User: The target is epoxyqueuosine reductase from Eubacteriales.

Target sequence: MDKEELRNKIKKLGVDLCGFGSVERMNSAPEGFRPRDVLPESKTVISFAIASPFGALKSTSPHPYTRIRNSISDKLNSISLDVCLLLEKEGYLAIPIPIENVFDEKTGRFRSIISIKHAAQAAGIGTIGRNSLLITPEYGSLVWLGAVLTDADIESDPLLDELCRSCDLCVKACPVNALEKEELDQKKCSSYCSGEVGGKWAIICHACRDVCPKLLGEDRSWRE

Starting minibinder: GRQEQLEFIFFYLDEAEKQLPGDPELQQFRRQFERIRDRSERGQFPSDGAFQQEFNQLARQFQAFMDRNAPGFNMQMNPHQ

Folding the sequences together gives this model.
């Protein structure tokens, strides 16, 4: 299977970025959350991203950001199915990685079956910054991610050097100090950053995105 | 451990309250997890396996309840995905 032809087909499904990584690049993941723990035959993780409209961050209402995030997540789940179908027509095994969290009996937590942002890093489309978001060169950190596992042996894209400048602006901007330690304190963040606004659930905080110098990428900087 | 799992489940129950404020079944799940916590603190499980079996069964019931009553709840819990 031609790698660049496959990349173009996947991008035509409606993603802005697509990358390929050997599942072995994810061997540092906790046991039970590695690609081969989920699909033993897997050789390649395929990562893809959709850039969020910048306008999502400019509304005085939290509802457009929330709608965009949820709609892009639904789109990524749909595209992951299409990627799997494309691969199966070529004779390969493939599974989508659901965007939604599921209950994991080993840890007693709701989480993804594999880390989608670490998959994106392993596939060479970005690096995880100090604000715990994936940063891409082309679209910055204002992206949402999906993934597929496959037994297709696709040449890995090169890993990227760290894109985060370690400036700590996101740490200082966090209203609940959820980034004070190296790892995101997800409970602090989630408890503050969402709630009911106008009778509807919304994400009301994106301060760590807003202050990051890597918020926008190369492909959107021409408009600034 | 047990304490970390209980801390996360009560966090998830708090997040679920944002979607289903005052829901009587949700309040029943909270009371059931509180009873598990209280029994664990009093050493009333014969093994870690016995605790884990009861905790997991209730957590699966809670997940199924949220899937039926607040679709998308699990997507909405992680703004840093």
């Amino acid at each position: 299977m031609d790698k660049e032809e496959l990349r173009n087909k996947i991008k035509k499904l409606g993603v802005d970025l697509c990358g390929f990584g050997s599942v072995e690049r994810m061997n540092s993941a906790p046991e039970g959350f590695r690609p081969r723990d989920v699909l033993p035959e897997s050789k390649t993780v395929i990562s893809f991203a959709i850039a969020s409209p910048f306008g999502a961050l400019k509304s005085t209402s939290p509802h457009p950001y929330t709608r965009i995030r949820n709609s892009i997540s639904d789109k990524l789940n749909s595209i992951s199915l299409d990627v799997c179908l494309l691969l199966e027509k070529e004779g390969y095994l493939a599974i989508p990685i659901p965007i939604e969290n599921v209950f994991d009996e080993k840890t007693g937590r709701f989480r993804s079956i594999i880390s989608i942002k670490h998959a994106a890093q392993a596939a060479g489309i970005g690096t995880i910054g100090r604000n715990s978001l994936l940063i891409t060169p082309e679209y910055g950190s204002l992206v949402w991610l999906g993934a597929v596992l496959t037994d297709a042996d696709i040449e890995s894209d090169p890993l990227l050097d760290e894109l985060c400048r370690s400036c700590d602006l996101c740490v200082k901007a966090c209203p609940v100090n959820a980034l004070e330690k190296e790892e995101l304190d997800q409970k602090k963040c989630s408890s503050y950053c969402s709630g009911e606004v106008g009778g509807k659930w919304a994400i009301i905080c994106h301060a760590c995105r807003d202050v990051c110098p890597k918020l926008l990428g190369e492909d959107r900087s021409w408009r600034e | 451990g047990r304490q970390e799992q209980l801390e996360f489940i009560f966090f998830y129950l708090d997040e679920a309250e944002k979607q289903l404020p005052g829901d009587p079944e949700l309040q029943q799940f909270r009371r059931q997890f509180e009873r598990i916590r209280d029994r664990s603190e009093r050493g009333q499980f014969p093994s870690d396996g016995a605790f884990q079996q009861e905790f997991n069964q209730l957590a699966r019931q809670f997940q199924a309840f949220m899937d039926r009553n607040a679709p998308g709840f699990n997507m909405q819990m992680n703004p840093h995905q």

All structures and effects on binding here are computed, not measured.

The first step makes two swaps in the binder's tail, N74→D and N78→H. N74 touches target N101 and F110, and N78's backbone hydrogen-bonds to target R69. What's the predicted outcome?

Expert: A reduction in binding. The new aspartate loses N74's hydrogen bond to the target N101 backbone and lies against target E100, where like charges may repel. H78 trades R69 for target L184 and C189. Either swap could be responsible, and the starting sequence remains the working design.

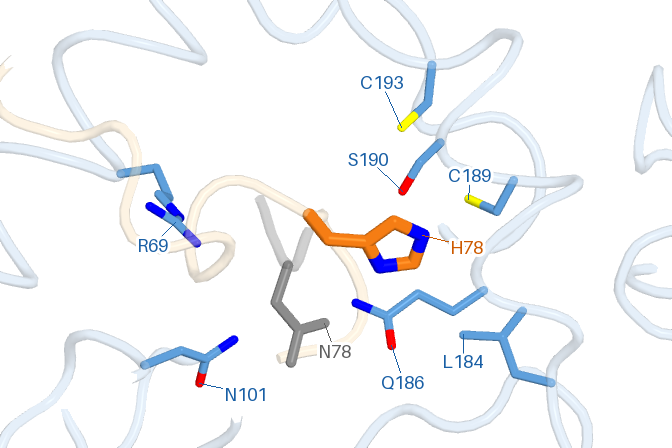
N78→H near target R69, L184 and C189, with the old side chain gray, the new one orange and target residues blue. Each close-up shows one of several predicted models, with close polar atoms joined by dashes; only those that persist from model to model count as bonds in the text.

User: Binder A59, in helix 3, rests against target F103. In what direction, if any, would A59→E move binding?

Expert: Sharply downward, the predictions say. No reliable bound arrangement emerges. A long, charged side chain probably cannot fit where a methyl group meets the aromatic ring.

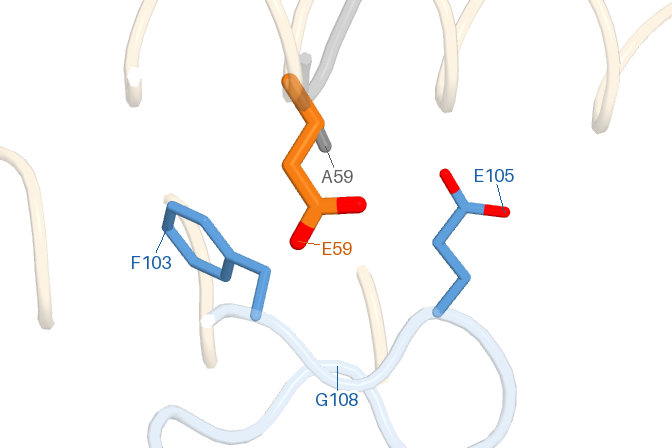
A59→E with target F103, E105 and G108.

User: In binder helix 1, E7 forms a salt bridge with target K187, and F8 lies against target R109 and K187. Good or bad for binding: E7→M with F8→L?

Expert: Bad, as modelled. L8 keeps both neighbors, but M7 finds no lasting partner, and binder Q5 leaves target T107 and G108. Losing the negative charge beside K187 is a plausible cause.

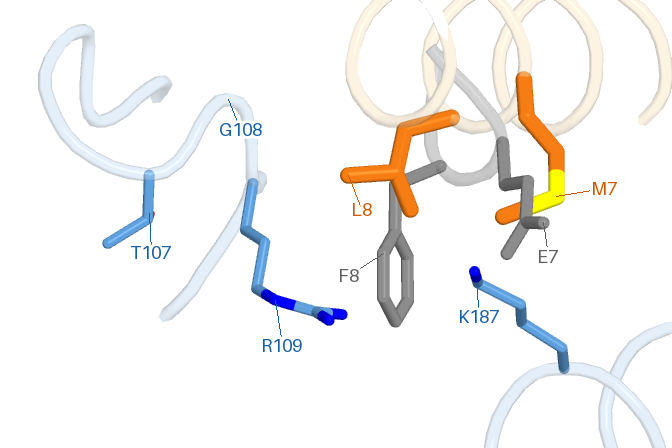
E7→M and F8→L with target R109 and K187.

User: Does F8→L alone, replacing that same ring, leave binding unchanged?

Expert: Yes, essentially, in the prediction. L8 still meets target R109, though not K187, and binder Q5 again loses its contacts. The ring seems dispensable, which points to E7→M as the likelier cause of the previous drop. The working design keeps F8.

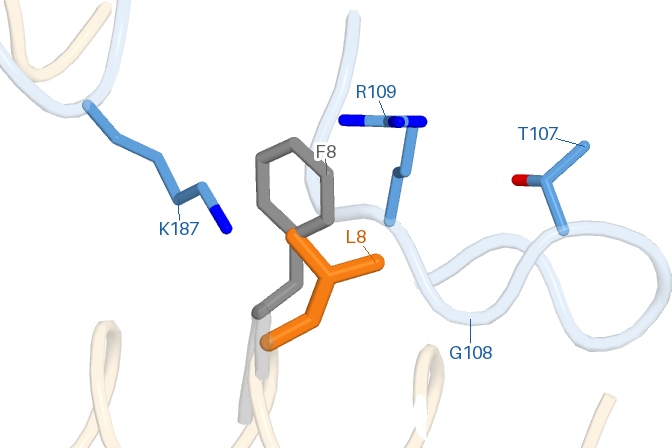
F8→L with target R109 and K187.

User: What's the outcome of E7→D with F62→V? Binder E7 pairs with target K187, and F62, in helix 3, leans on target F110.

Expert: No meaningful shift is predicted, so neither is kept. D7 only grazes K187, suggesting that a nearby negative charge can suffice without a full salt bridge. V62 leaves F110, but binder F8 and I9 now reach it and may compensate.

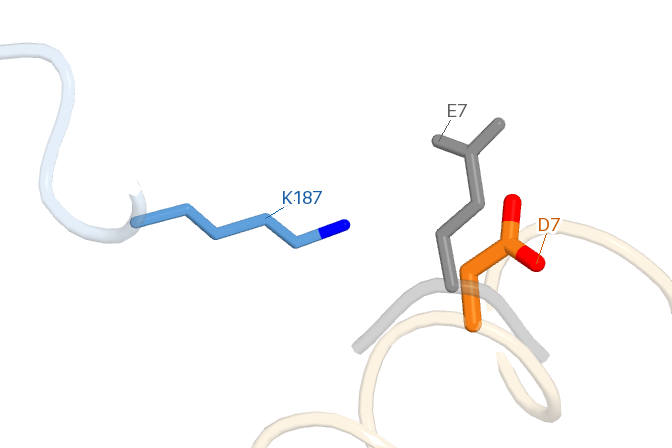
E7→D beside target K187.

User: Binder Q5, early in helix 1, sits against target T107 and G108. Which way, if any, would Q5→Y move binding?

Expert: Upward, by prediction. Y5 keeps those contacts and adds hydrogen bonds to the backbone of target E105 and K106. Tyrosine likely suits this loop because its ring can lie along it while its hydroxyl reaches exposed backbone. Y5 joins the working design.

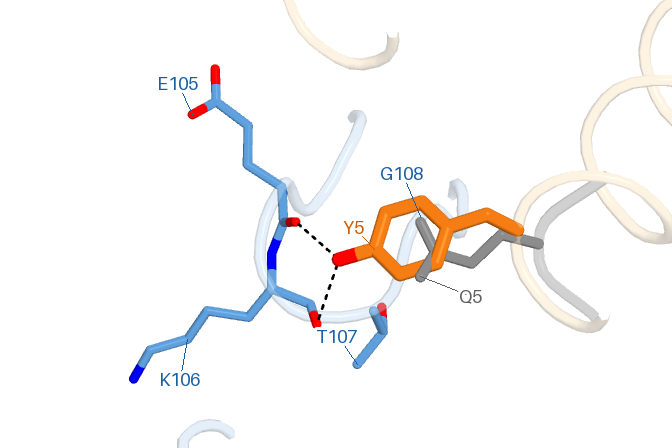
Q5→Y with target E105, K106, T107 and G108.

User: Binder F11, in helix 1, covers target K187 and S190, and A59 meets target F103. Good or bad: F11→L with A59→E?

Expert: Very bad for predicted binding, with no dependable placement of the binder. A59→E did this alone, so the step says little about leucine at 11.

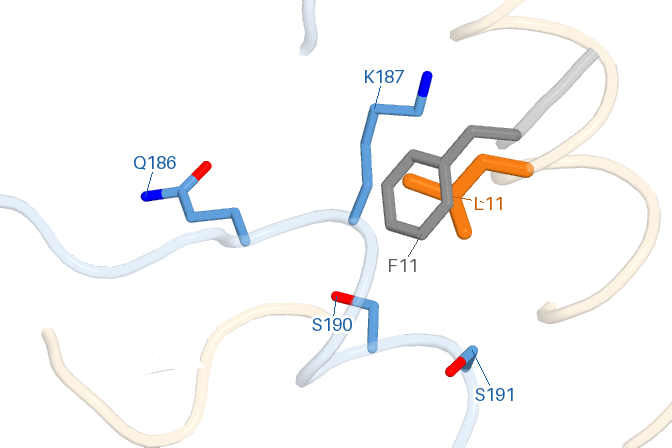
F11→L with target K187 and S190.

User: Binder F55, in helix 3, touches target F103. In the tail, H80 hydrogen-bonds to the target N131 backbone and nestles among S132, L133, L184 and C208. Does F55→T with H80→F leave binding unchanged?

Expert: No, computed binding goes down. T55 loses F103, as does binder N56. F80 keeps mostly hydrophobic neighbors but cannot make histidine's hydrogen bond. Either loss could explain the drop.

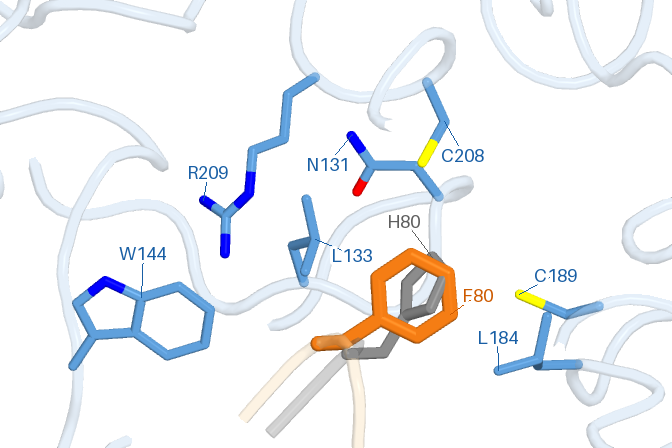
H80→F with target N131, L133, L184, C189 and C208.

User: What comes of F11→Y with F62→L? Binder F11 rests on target K187 and S190, and F62 on target F110.

Expert: No real shift in modelled binding, and the working design stays. Y11 preserves the packing and adds a hydrogen bond to S190. L62 loses F110, and binder Y12 loses its bond to that residue's backbone. Gains and losses may cancel.

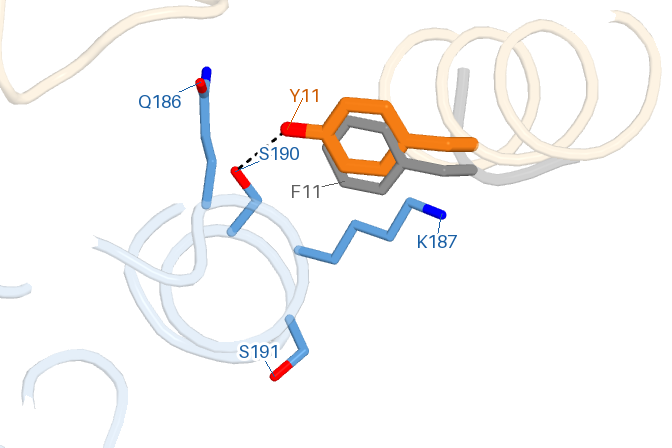
F11→Y with target K187 and S190.

User: Binder Q63, in helix 3, hydrogen-bonds to the target F103 backbone and touches F110. In the tail, M75 touches target S73 and bonds to R69 through its own backbone. Where would Q63→E with M75→R move binding?

Expert: Upward, according to the predictions. E63 retains glutamine's contacts and also packs against F103. R75 keeps methionine's contacts, adds a hydrogen bond to the target N70 backbone, and forms salt bridges with target D74 and E100. A positive charge in this acidic patch is an appealing explanation, though the swaps are not separated. Both enter the working design.

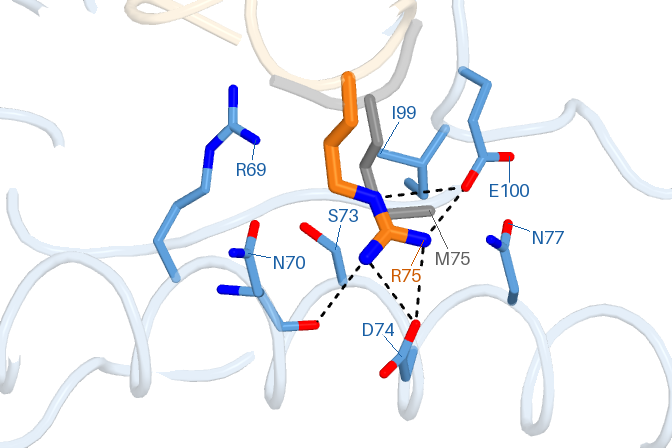
M75→R with target R69, N70, S73, D74 and E100.

User: Binder F62 contacts target F110, while E63 contacts F103 and F110. Good or bad: F62→W with E63→Q?

Expert: Bad, in the model. W62 still reaches F110, but Q63 loses both that contact and the hydrogen bond to the F103 backbone. Glutamine made that bond earlier, so the bulky tryptophan may be displacing it.

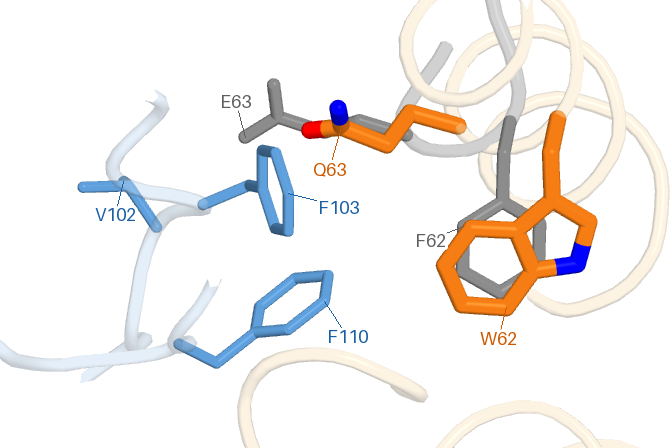
F62→W and E63→Q with target V102, F103 and F110.

User: Binder Y5 bonds to the backbone of target E105 and K106 and lies on T107 and G108. Does reverting it, Y5→Q, leave binding unchanged?

Expert: No, predicted binding falls. Q5 retains only G108 and loses the hydrogen bonds. Tested alone in both directions, tyrosine comes out ahead, likely through its fuller grip on this loop.

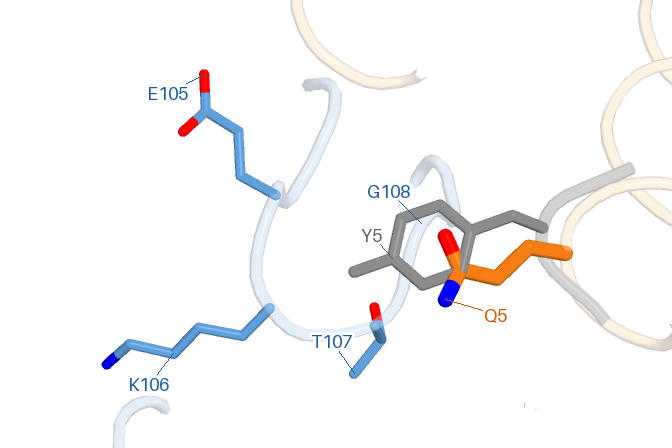
Y5→Q with target E105, K106, T107 and G108.

User: Binder F8 lies on target R109 and K187. Further along helix 1, K18 hydrogen-bonds to the backbone of target S190, S191 and S194, and to S194's side chain. What's the outcome of F8→W with K18→Q?

Expert: No meaningful change is expected, and neither is kept. W8 has the same partners, Q18 holds only the S194 side-chain bond, and the binder shifts position. Either lysine's backbone bonds matter less than they appear to, or other changes offset their loss.

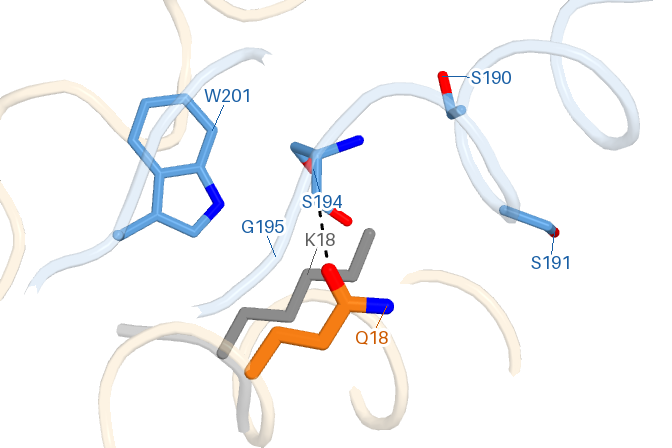
K18→Q with target S190, S191 and S194.

User: In the working design, binder F55 only brushes target F103. In what direction, if any, would F55→L move binding?

Expert: Steeply downward, as computed. L55 has no stable target contact, binder N56 loses F103, and Y5 loses its bond to the target K106 backbone. So light a contact hardly explains so large a drop. The ring may help position the binder's helices, which would also fit the decline in the step with T55.

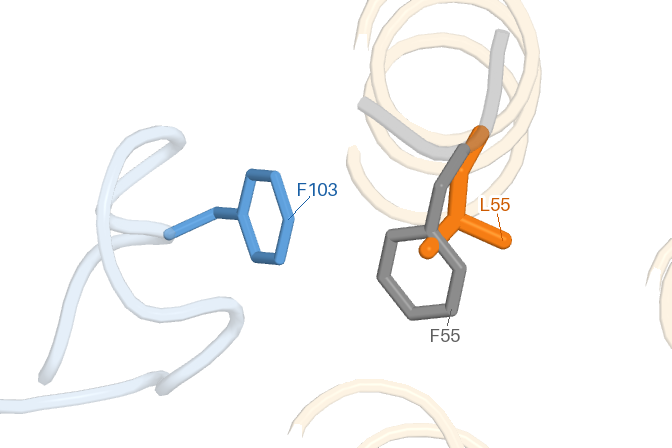
F55→L beside target F103.

User: Binder F8 sits on target R109 and K187, and N78's backbone bonds to target R69. Good or bad: F8→W with N78→A?

Expert: Good, by prediction, and both join the working design. W8 offers a broader ring to the same long, basic side chains. A78 just skims target L133 and W144, while the backbones of binder G72 and Q76 now bond to R69. Alanine may let the tail settle better, but W8's earlier pairing with Q18 leaves the credit unresolved.

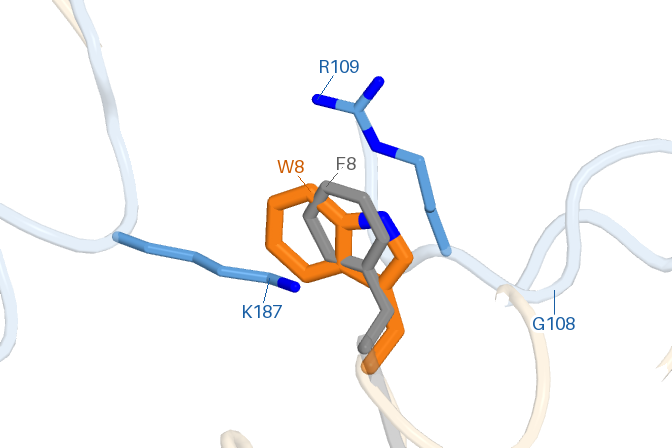
F8→W with target G108, R109 and K187.

User: In the binder's tail, P71 grazes target E100. H80 now touches target S132, L133 and L184, and its backbone bonds to K117. Does P71→L with H80→V leave binding unchanged?

Expert: Yes, roughly, in the model, so neither is kept. L71 makes no consistent contact, and V80 lies against target L184, Q186 and C189. The tail's end seems able to find another resting place without histidine.

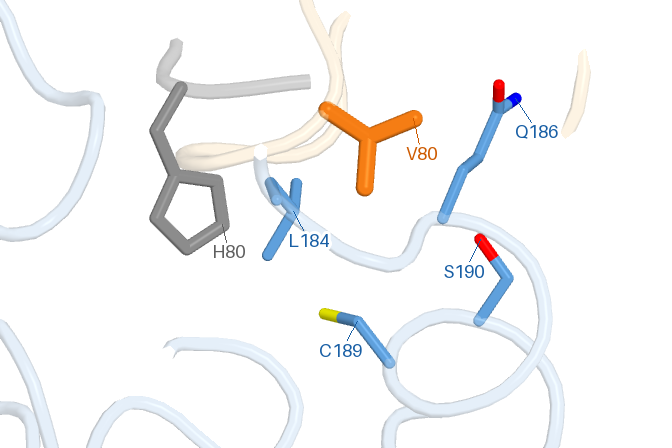
H80→V with target L184, Q186 and C189, the old binder overlaid on the new pose.

User: Binder N74 shares a backbone hydrogen bond with target N101 and touches N101 and F110. What's the outcome of N74→D alone?

Expert: A predicted reduction. The binder shifts, and the aspartate loses that bond and F110, ending up against N101 and target E100, as it neared E100 in the first step. Both results fit repulsion from the acidic patch. N74 stays.

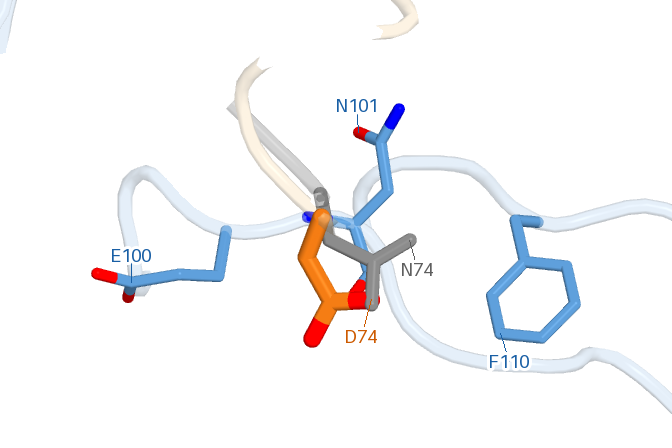
N74→D with target E100, N101 and F110.

User: Which design is best overall, and what does this target want?

Expert: The working design carrying Q5→Y, F8→W, Q63→E, M75→R and N78→A, which is predicted to bind far better than the start.

Final sequence: GRQEYLEWIFFYLDEAEKQLPGDPELQQFRRQFERIRDRSERGQFPSDGAFQQEFNQLARQFEAFMDRNAPGFNRQMAPHQ

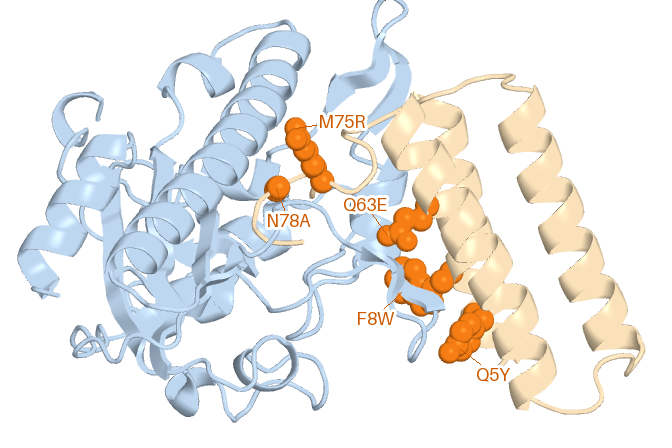
The final complex, with the target pale blue, the binder pale orange and side chains that differ from the start as orange spheres.

On binder helix 1, the predictions favor tyrosine at 5, against the target's E105–G108 loop. They favor an acidic residue at 7 and accept leucine or an aromatic ring at 8, beside target K187 and R109. F11, Y12 and K18 extend the interface over target F110 and S190–S194, though Y12 is untested and swaps at 11 and 18 are tolerated in pairs.

On helix 3, they favor phenylalanine at 55 and little alanine at 59, both facing target F103, with glutamate at 63 as part of a successful pair. Smaller hydrophobic residues at 62 appear acceptable.

In the tail, they favor neutral asparagine at 74 and arginine at 75, reaching target D74 and E100. Alanine at 78 is supported only together with W8.

The clearest swaps to avoid are A59→E, F55→L and N74→D. E7→M and F62→W are also suspect, though each comes paired with another change.